The target is a bacterial protein containing DUF551, a domain of unknown function, and the sequence used here may be just one domain of it. Its binding site spans short helices and loops, where aromatic side chains mingle with acidic ones.

Target sequence: MSHFEFKTDSESAAYCEEILGKMIELFAIDSEEAIGRMNKYWHNQIIVGEDDPIYHEDEEYWAKTIFYGKDSFWWMNPPDLKPLPYP

Starting design, a 92-residue minibinder: MSEELRKRVEEYFEEAEKRIEKMFELAKNGTEENRKKAELMAKSREKLKEYVEKGLYSDEELEKMLQYGVQHGLGMSPGYRSYLIEKAKKKQ

A model of the two together, with the target as the first chain:
């Protein structure tokens, strides 16, 4: 059974579980919130195969990008960095 | 490459340029490290565009670049950007 609503395979889902764990660790949110943020972020995406681009970044990159959003520019350390709204 | 793919690739590089401009805007009051990040992204965009124009990527690779770019833009994914550039260098 997979909590993820996006299309994926078993190996990529396992990597997404690592990203989930990183989100919980970094942001002190529960698993339901982390899963919900991942499902919203990857809405209608297909994450499959060993050559998927997801594997070119580490779990911390994805955790921060999902939490703050791709338009936050979190890697630039902007002032007033805020998590994306949830739900 | 098809005309639809070519148009999508052009839109990708236009979006990347806008995001790089935002990075430079954020770097105006930031550290020298942040300015260097923006400069590196600008150089990477030009190198990627050059390699696309040279035909060094298959249509499948371009489709994945577009999928990845929609999620993160060229400036947010240093790992994938580096991968694509190095892959094309090996072909020359």
């Amino acid at each position: 059974m997979s909590h993820f609503e996006f299309k994926t395979d078993s190996e990529s889902a396992a990597y997404c579980e690592e990203i989930l764990g990183k989100m919980i660790e970094l942001f002190a949110i529960d698993s339901e919130e982390a899963i919900g943020r991942m499902n919203k972020y990857w809405h209608n995406q297909i994450i499959v195969g060993e050559d998927d681009p997801i594997y070119h970044e580490d779990e911390e990159y994805w955790a921060k990008t999902i939490f703050y959003g791709k338009d936050s520019f979190w890697w630039m350390n902007p002032p007033d960095l805020k998590p994306l709204p949830y739900p | 490459m098809s005309e639809e793919l070519r148009k999508r690739v052009e839109e990708y590089f236009e979006e990347a340029e806008k995001r790089i401009e935002k990075m430079f805007e954020l770097a105006k009051n930031g550290t020298e490290e942040n300015r260097k990040k923006a400069e590196l992204m600008a150089k990477s965009r030009e190198k990627l565009k050059e390699y696309v124009e040279k035909g060094l990527y298959s249509d499948e690779e371009l489709e994945k670049m577009l999928q990845y770019g929609v999620q993160h833009g060229l400036g947010m994914s240093p790992g994938y950007r580096s991968y694509l550039i190095e892959k094309a260098k090996k072909k020359q």

All structures and changes in binding below were computed, not measured. Edits were always to the binder, and each variant was compared with the parent, the best design up to that point.

The first variant combined A27->R, K64->L, V70->M and M76->I. The binder's loop residue M76 lay against the target's K70 and W75, its backbone hydrogen-bonded to Y61, while the others only grazed the target. Predicted binding suffered badly. No reliable pose emerged, leaving the responsible edit unknown.

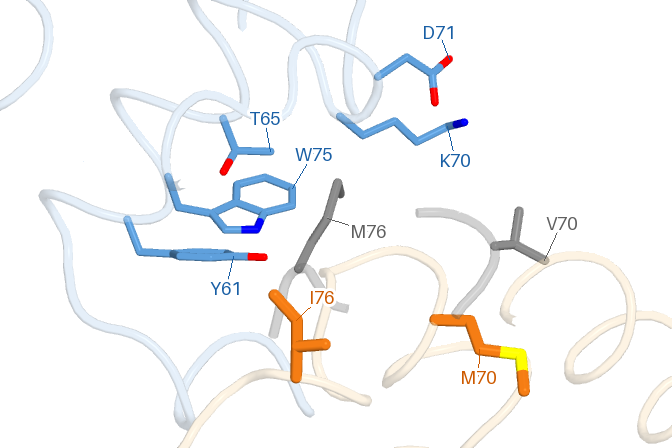
M76->I and V70->M overlaid on the parent's pose near target Y61, K70 and W75, with old side chains gray, new ones orange and target residues blue. Only one of the repeated predictions is pictured each time, with dashes for its possible hydrogen bonds; the discussion ignores those that don't recur across predictions.

Next came Y68->W in helix 3 and Y83->T in helix 4. Y68 rested on the target's P53 and W62, and Y83 on its H56. As a result of these edits, predicted affinity decreased. W68 kept only P53, T83 still reached H56, and the binder's Y80 slipped off P53. The bulkier tryptophan may have unsettled the neighboring packing.

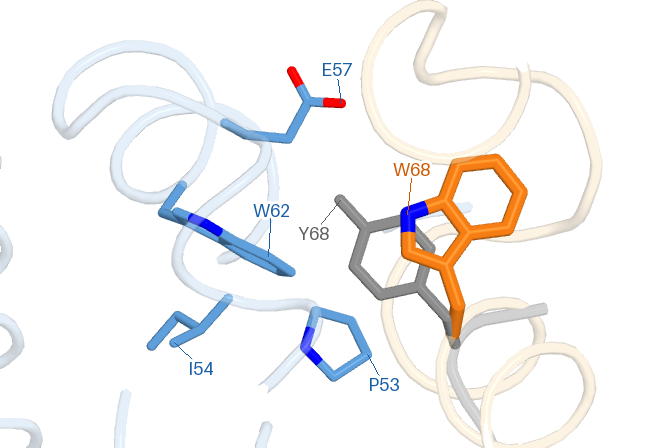
Y68->W beside target P53, I54, E57 and W62.

K22->R and Y80->M changed a helix 1 lysine lying on the target's F73 and a helix 4 tyrosine covering its P53 and H56. Following these edits, the modelled complex was less stable. R22 kept F73, but M80 touched only P53, suggesting that a flat ring spans this patch better than a flexible chain.

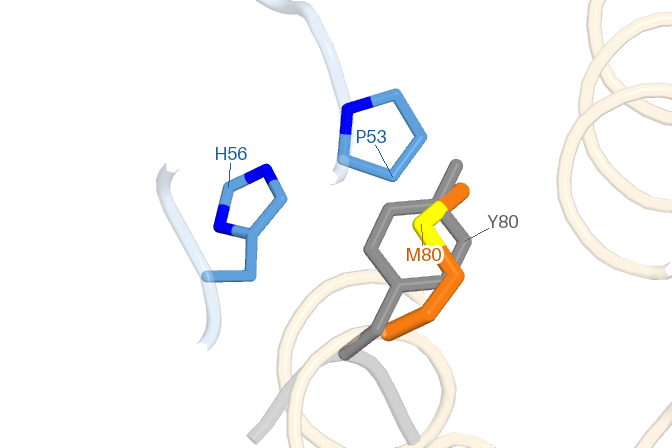
Y80->M beside target P53 and H56.

K22->N and Y80->E revisited those positions, alongside K37->M and V70->N. K37, in helix 2, touched the target's M76 and hydrogen-bonded to its W75 backbone, while V70 skimmed its K70. Binding dropped sharply, per the model, and no pose could be trusted. A glutamate near the target's acidic E57 is one possible cause.

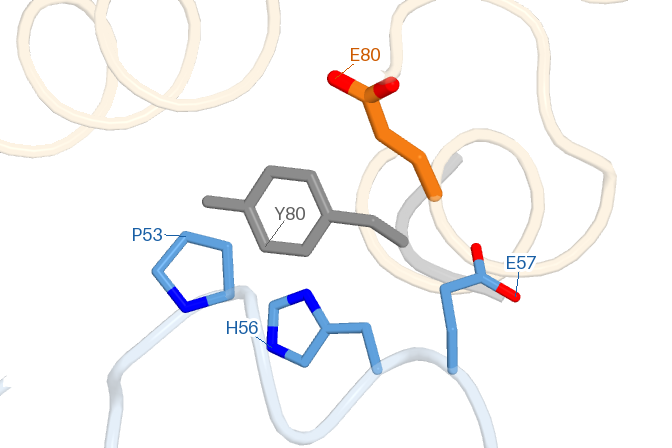
Y80->E near target P53, H56 and E57.

Y68->R replaced the ring on the target's P53 and W62, and P78->G removed a loop proline resting on its Y61. Predicted binding suffered. R68 gained a salt bridge to the target's D52 and a hydrogen bond to its I46 backbone, but lost W62. G78 hardly made contact, and the binder's L26 and K37 left the target's M76. The new polar contacts apparently could not repay the lost packing.

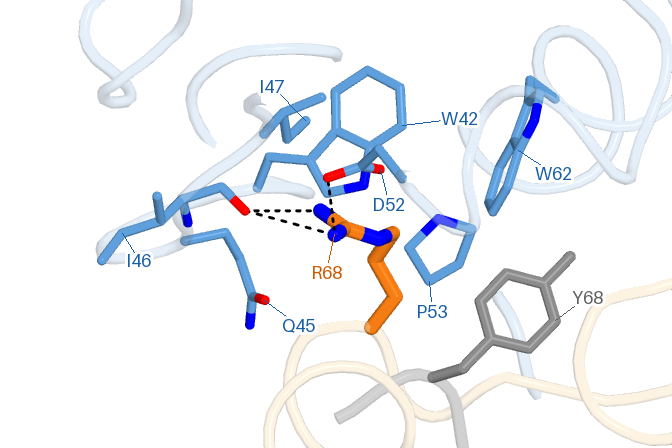
Y68->R among target I46, D52, P53 and W62.

The next variant carried M23->A, Q71->G, H72->L and G75->S. M23, in helix 1, covered the target's F73 and M76. In the loop, Q71 and H72 hydrogen-bonded to the target's Q45 and Y41 respectively, and G75 brushed its W75. Computed affinity decreased. A23 reached only F73, S75 stayed marginal, and G71 and L72 held no lasting contact. Lost hydrophobic cover and hydrogen bonds probably both mattered.

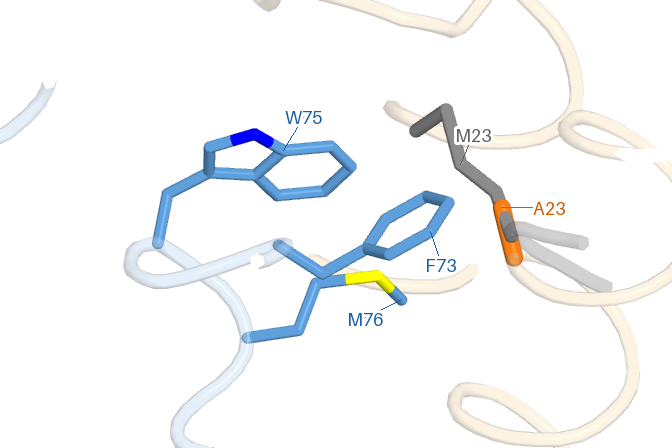
M23->A beside target F73, W75 and M76.

N34->D, Q71->H, M76->K and R81->W were tested together. N34, in helix 2, hydrogen-bonded to the target's M76 backbone, Q71 to its Q45, and the binder's M76 to its Y61. R81 had no steady partner. Following these edits, the modelled complex was more stable, and this became the parent. H71 now lay against the target's Y61, W62 and K70, and the binder's K64 formed a salt bridge with D52. D34 kept only its packing, while K76 and W81 had no steady contacts. A ring settling among aromatics is a plausible explanation, though no variant isolated it.

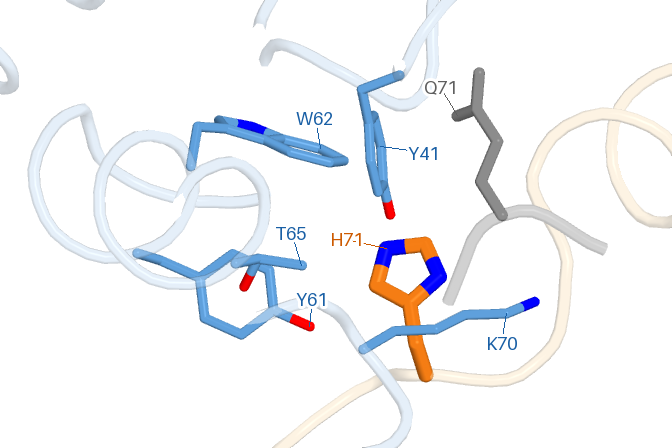
Q71->H near target Y61, W62 and K70, with the old binder overlaid on the new pose.

Then came R19->A, D34->N, Y68->T and Y83->N. R19, in helix 1, formed a salt bridge with the target's D71 and a hydrogen bond to its K70 backbone. D34 touched the target's M76, Y68 its P53 and W62, and Y83 its H56 and D51. Binding dropped, per the model. N34 recovered its hydrogen bond, but A19 lost arginine's polar contacts, T68 lost W62 and N83 lost D51. The shorter side chains probably lacked the reach.

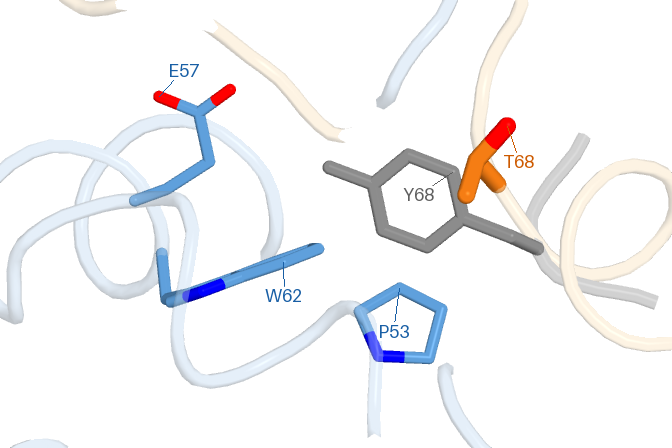
Y68->T beside target P53, E57 and W62.

R19->K, K37->W, K64->S and Y83->R each changed a polar link, to the target's D71, W75 backbone, D52 and D51 respectively. Predicted binding suffered heavily. The pose shifted, W37 and S64 lost steady contact, and R83 kept only H56. K19 preserved the salt bridge but lost the target's K70 backbone and F73, hinting that arginine offers more here than charge.

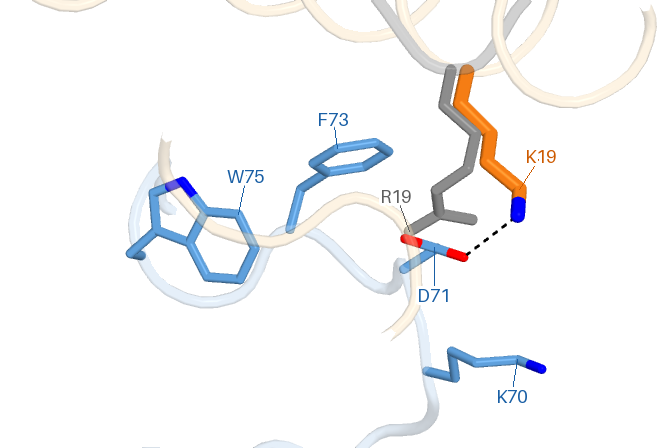
R19->K beside target K70, D71, F73 and W75.

Another variant combined M23->I, K64->R, S77->K and Y83->R. M23 sat on the target's F73 and M76, K64 paired with its D52, Y83 bonded to its D51, and the loop's S77 grazed its H56 and E57. Predicted affinity decreased steeply. With no dependable pose the cause was unclear, but adding positive charge near acidic residues was evidently not enough.

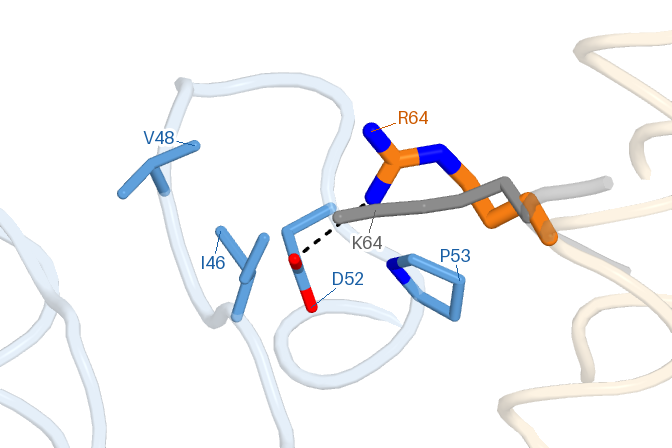
K64->R near target I46, V48, D52 and P53.

R35->K and S44->T were conservative edits in helix 2, at positions with no steady target contact. Following them, the modelled complex was less stable. Neither new residue engaged the target. The binder's K37 let go of the target's W75 and M76, while K76 gained packing on Y61 and W75. Any effect was presumably indirect.

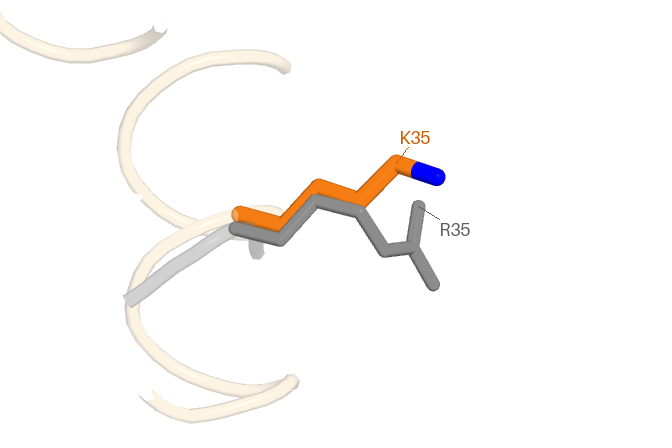
R35->K, with no target residue close enough to draw.

E15->Y, M23->R, Q67->Y and Y83->K came next. E15, in helix 1, skimmed the target's K70, and Q67, in helix 3, hydrogen-bonded to its Q45 and I46. M23 still covered F73 and M76, and Y83 still held D51 and H56. Binding fell a long way, per the model, leaving no credible pose. Arginine's charge may sit poorly on the greasy patch that methionine had covered.

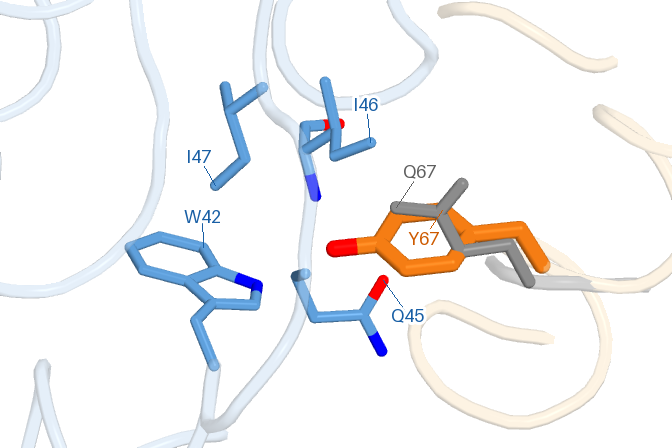
Q67->Y overlaid on the parent's pose near target W42, Q45, I46 and I47.

M23->R appeared again with E15->H, R19->L and S77->F. E15 and S77 were peripheral, whereas R19 and M23 gripped the target's loop from K70 to M76. Predicted binding suffered severely. The pose was again unresolved, although leucine could not have supplied R19's salt bridge.

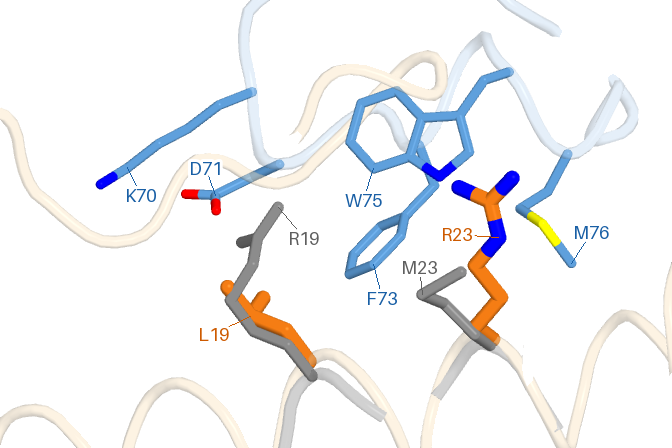
R19->L and M23->R overlaid on the parent's pose near target D71, F73 and M76.

Y57->I, in a loop, and S82->D, in helix 4, changed residues with no steady hold on the target. As a result, predicted affinity increased, making this the parent. Neither new residue engaged the target, but the pose shifted. The binder's L26 reached the target's P78, K64 switched from D52 to D51, and Y68's backbone hydrogen-bonded to Q45. The edits may have adjusted the binder's own shape, though the contacts do not show how.

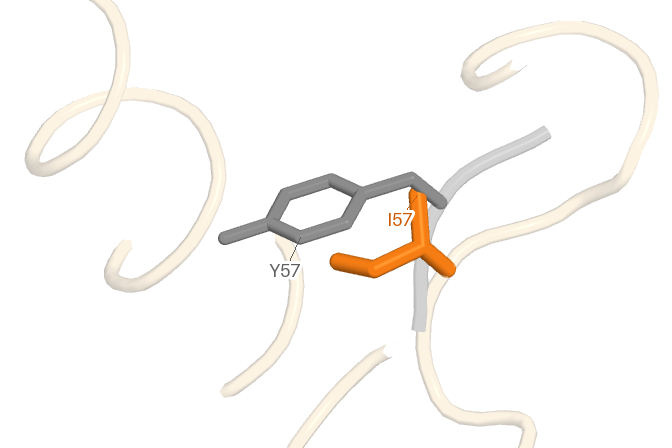
Y57->I, with no target residue close enough to draw.

Q67->Y, H71->Y, L74->D and Y80->F were then combined. Q67 and the loop's L74 just grazed the target's Q45 and Y61, H71 leaned on its K70, and Y80 covered its P53 and H56. Following these edits, the modelled complex was less stable. Y71 found Y61 and W62, F80 kept tyrosine's partners, and Y67 and D74 stayed marginal. The pose moved, however, separating L26 from the target's P78, and Y68 and H72 from its Q45, which may have outweighed the new aromatic packing.

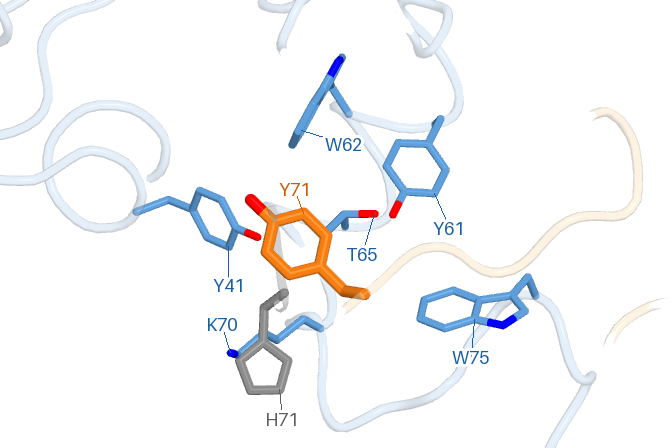
H71->Y near target Y61, W62 and K70, with the old binder overlaid on the new pose.

K22->D, at the lysine on the target's F73, was paired with Y80->F, over its P53 and H56. Binding dropped steeply, per the model. Both new residues kept those contacts, but K64 lost the target's D51, and Y68 and H72 lost its Q45. The contacts do not readily explain so large a fall. An aspartate near the target's D71 might be unwelcome, but the missing tyrosine hydroxyl cannot be excluded.

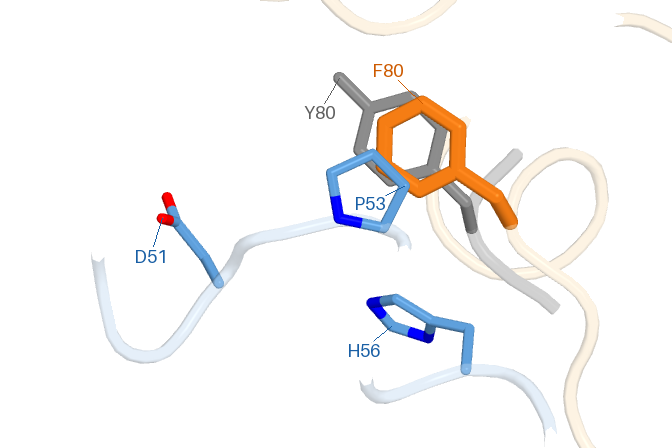
Y80->F beside target D51, P53 and H56.

The best design overall carried N34->D, Y57->I, Q71->H, M76->K, R81->W and S82->D. It was predicted to bind far better than the starting design, with a confidently modelled interface.

Final sequence: MSEELRKRVEEYFEEAEKRIEKMFELAKNGTEEDRKKAELMAKSREKLKEYVEKGLISDEELEKMLQYGVHHGLGKSPGYWDYLIEKAKKKQ

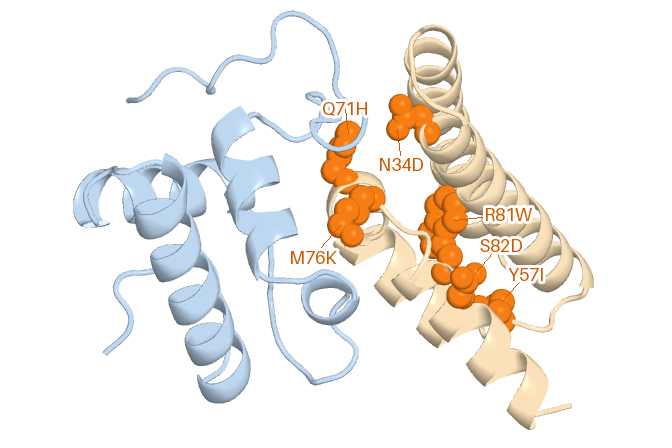
The final complex, with the target pale blue, the binder pale orange and side chains that differ from the start as orange spheres.

Since edits always came in groups, the lessons for single positions are inferences. On helix 1, the predictions favor R19 pairing with the target's D71, and the long side chains of K22, M23 and L26 covering its F73, with the latter pair also on its M76. They favor tyrosines at binder positions 68, 80 and 83, over the target's P53 and H56, and histidines at 71 and 72, against its K70 and its Q45 to I54 stretch respectively. The target's acids took polar partners in the final model: D51 met the binder's K64, Y83 and K87, D52 met H72, and E57 met K76 and S77.

The predictions argue against shrinking these anchors, putting charge at binder position 23 or acid at 22 or 80, or trading the tyrosines for charged residues. Even edits away from the interface accompanied both gains and losses, so they need to be judged across the whole complex.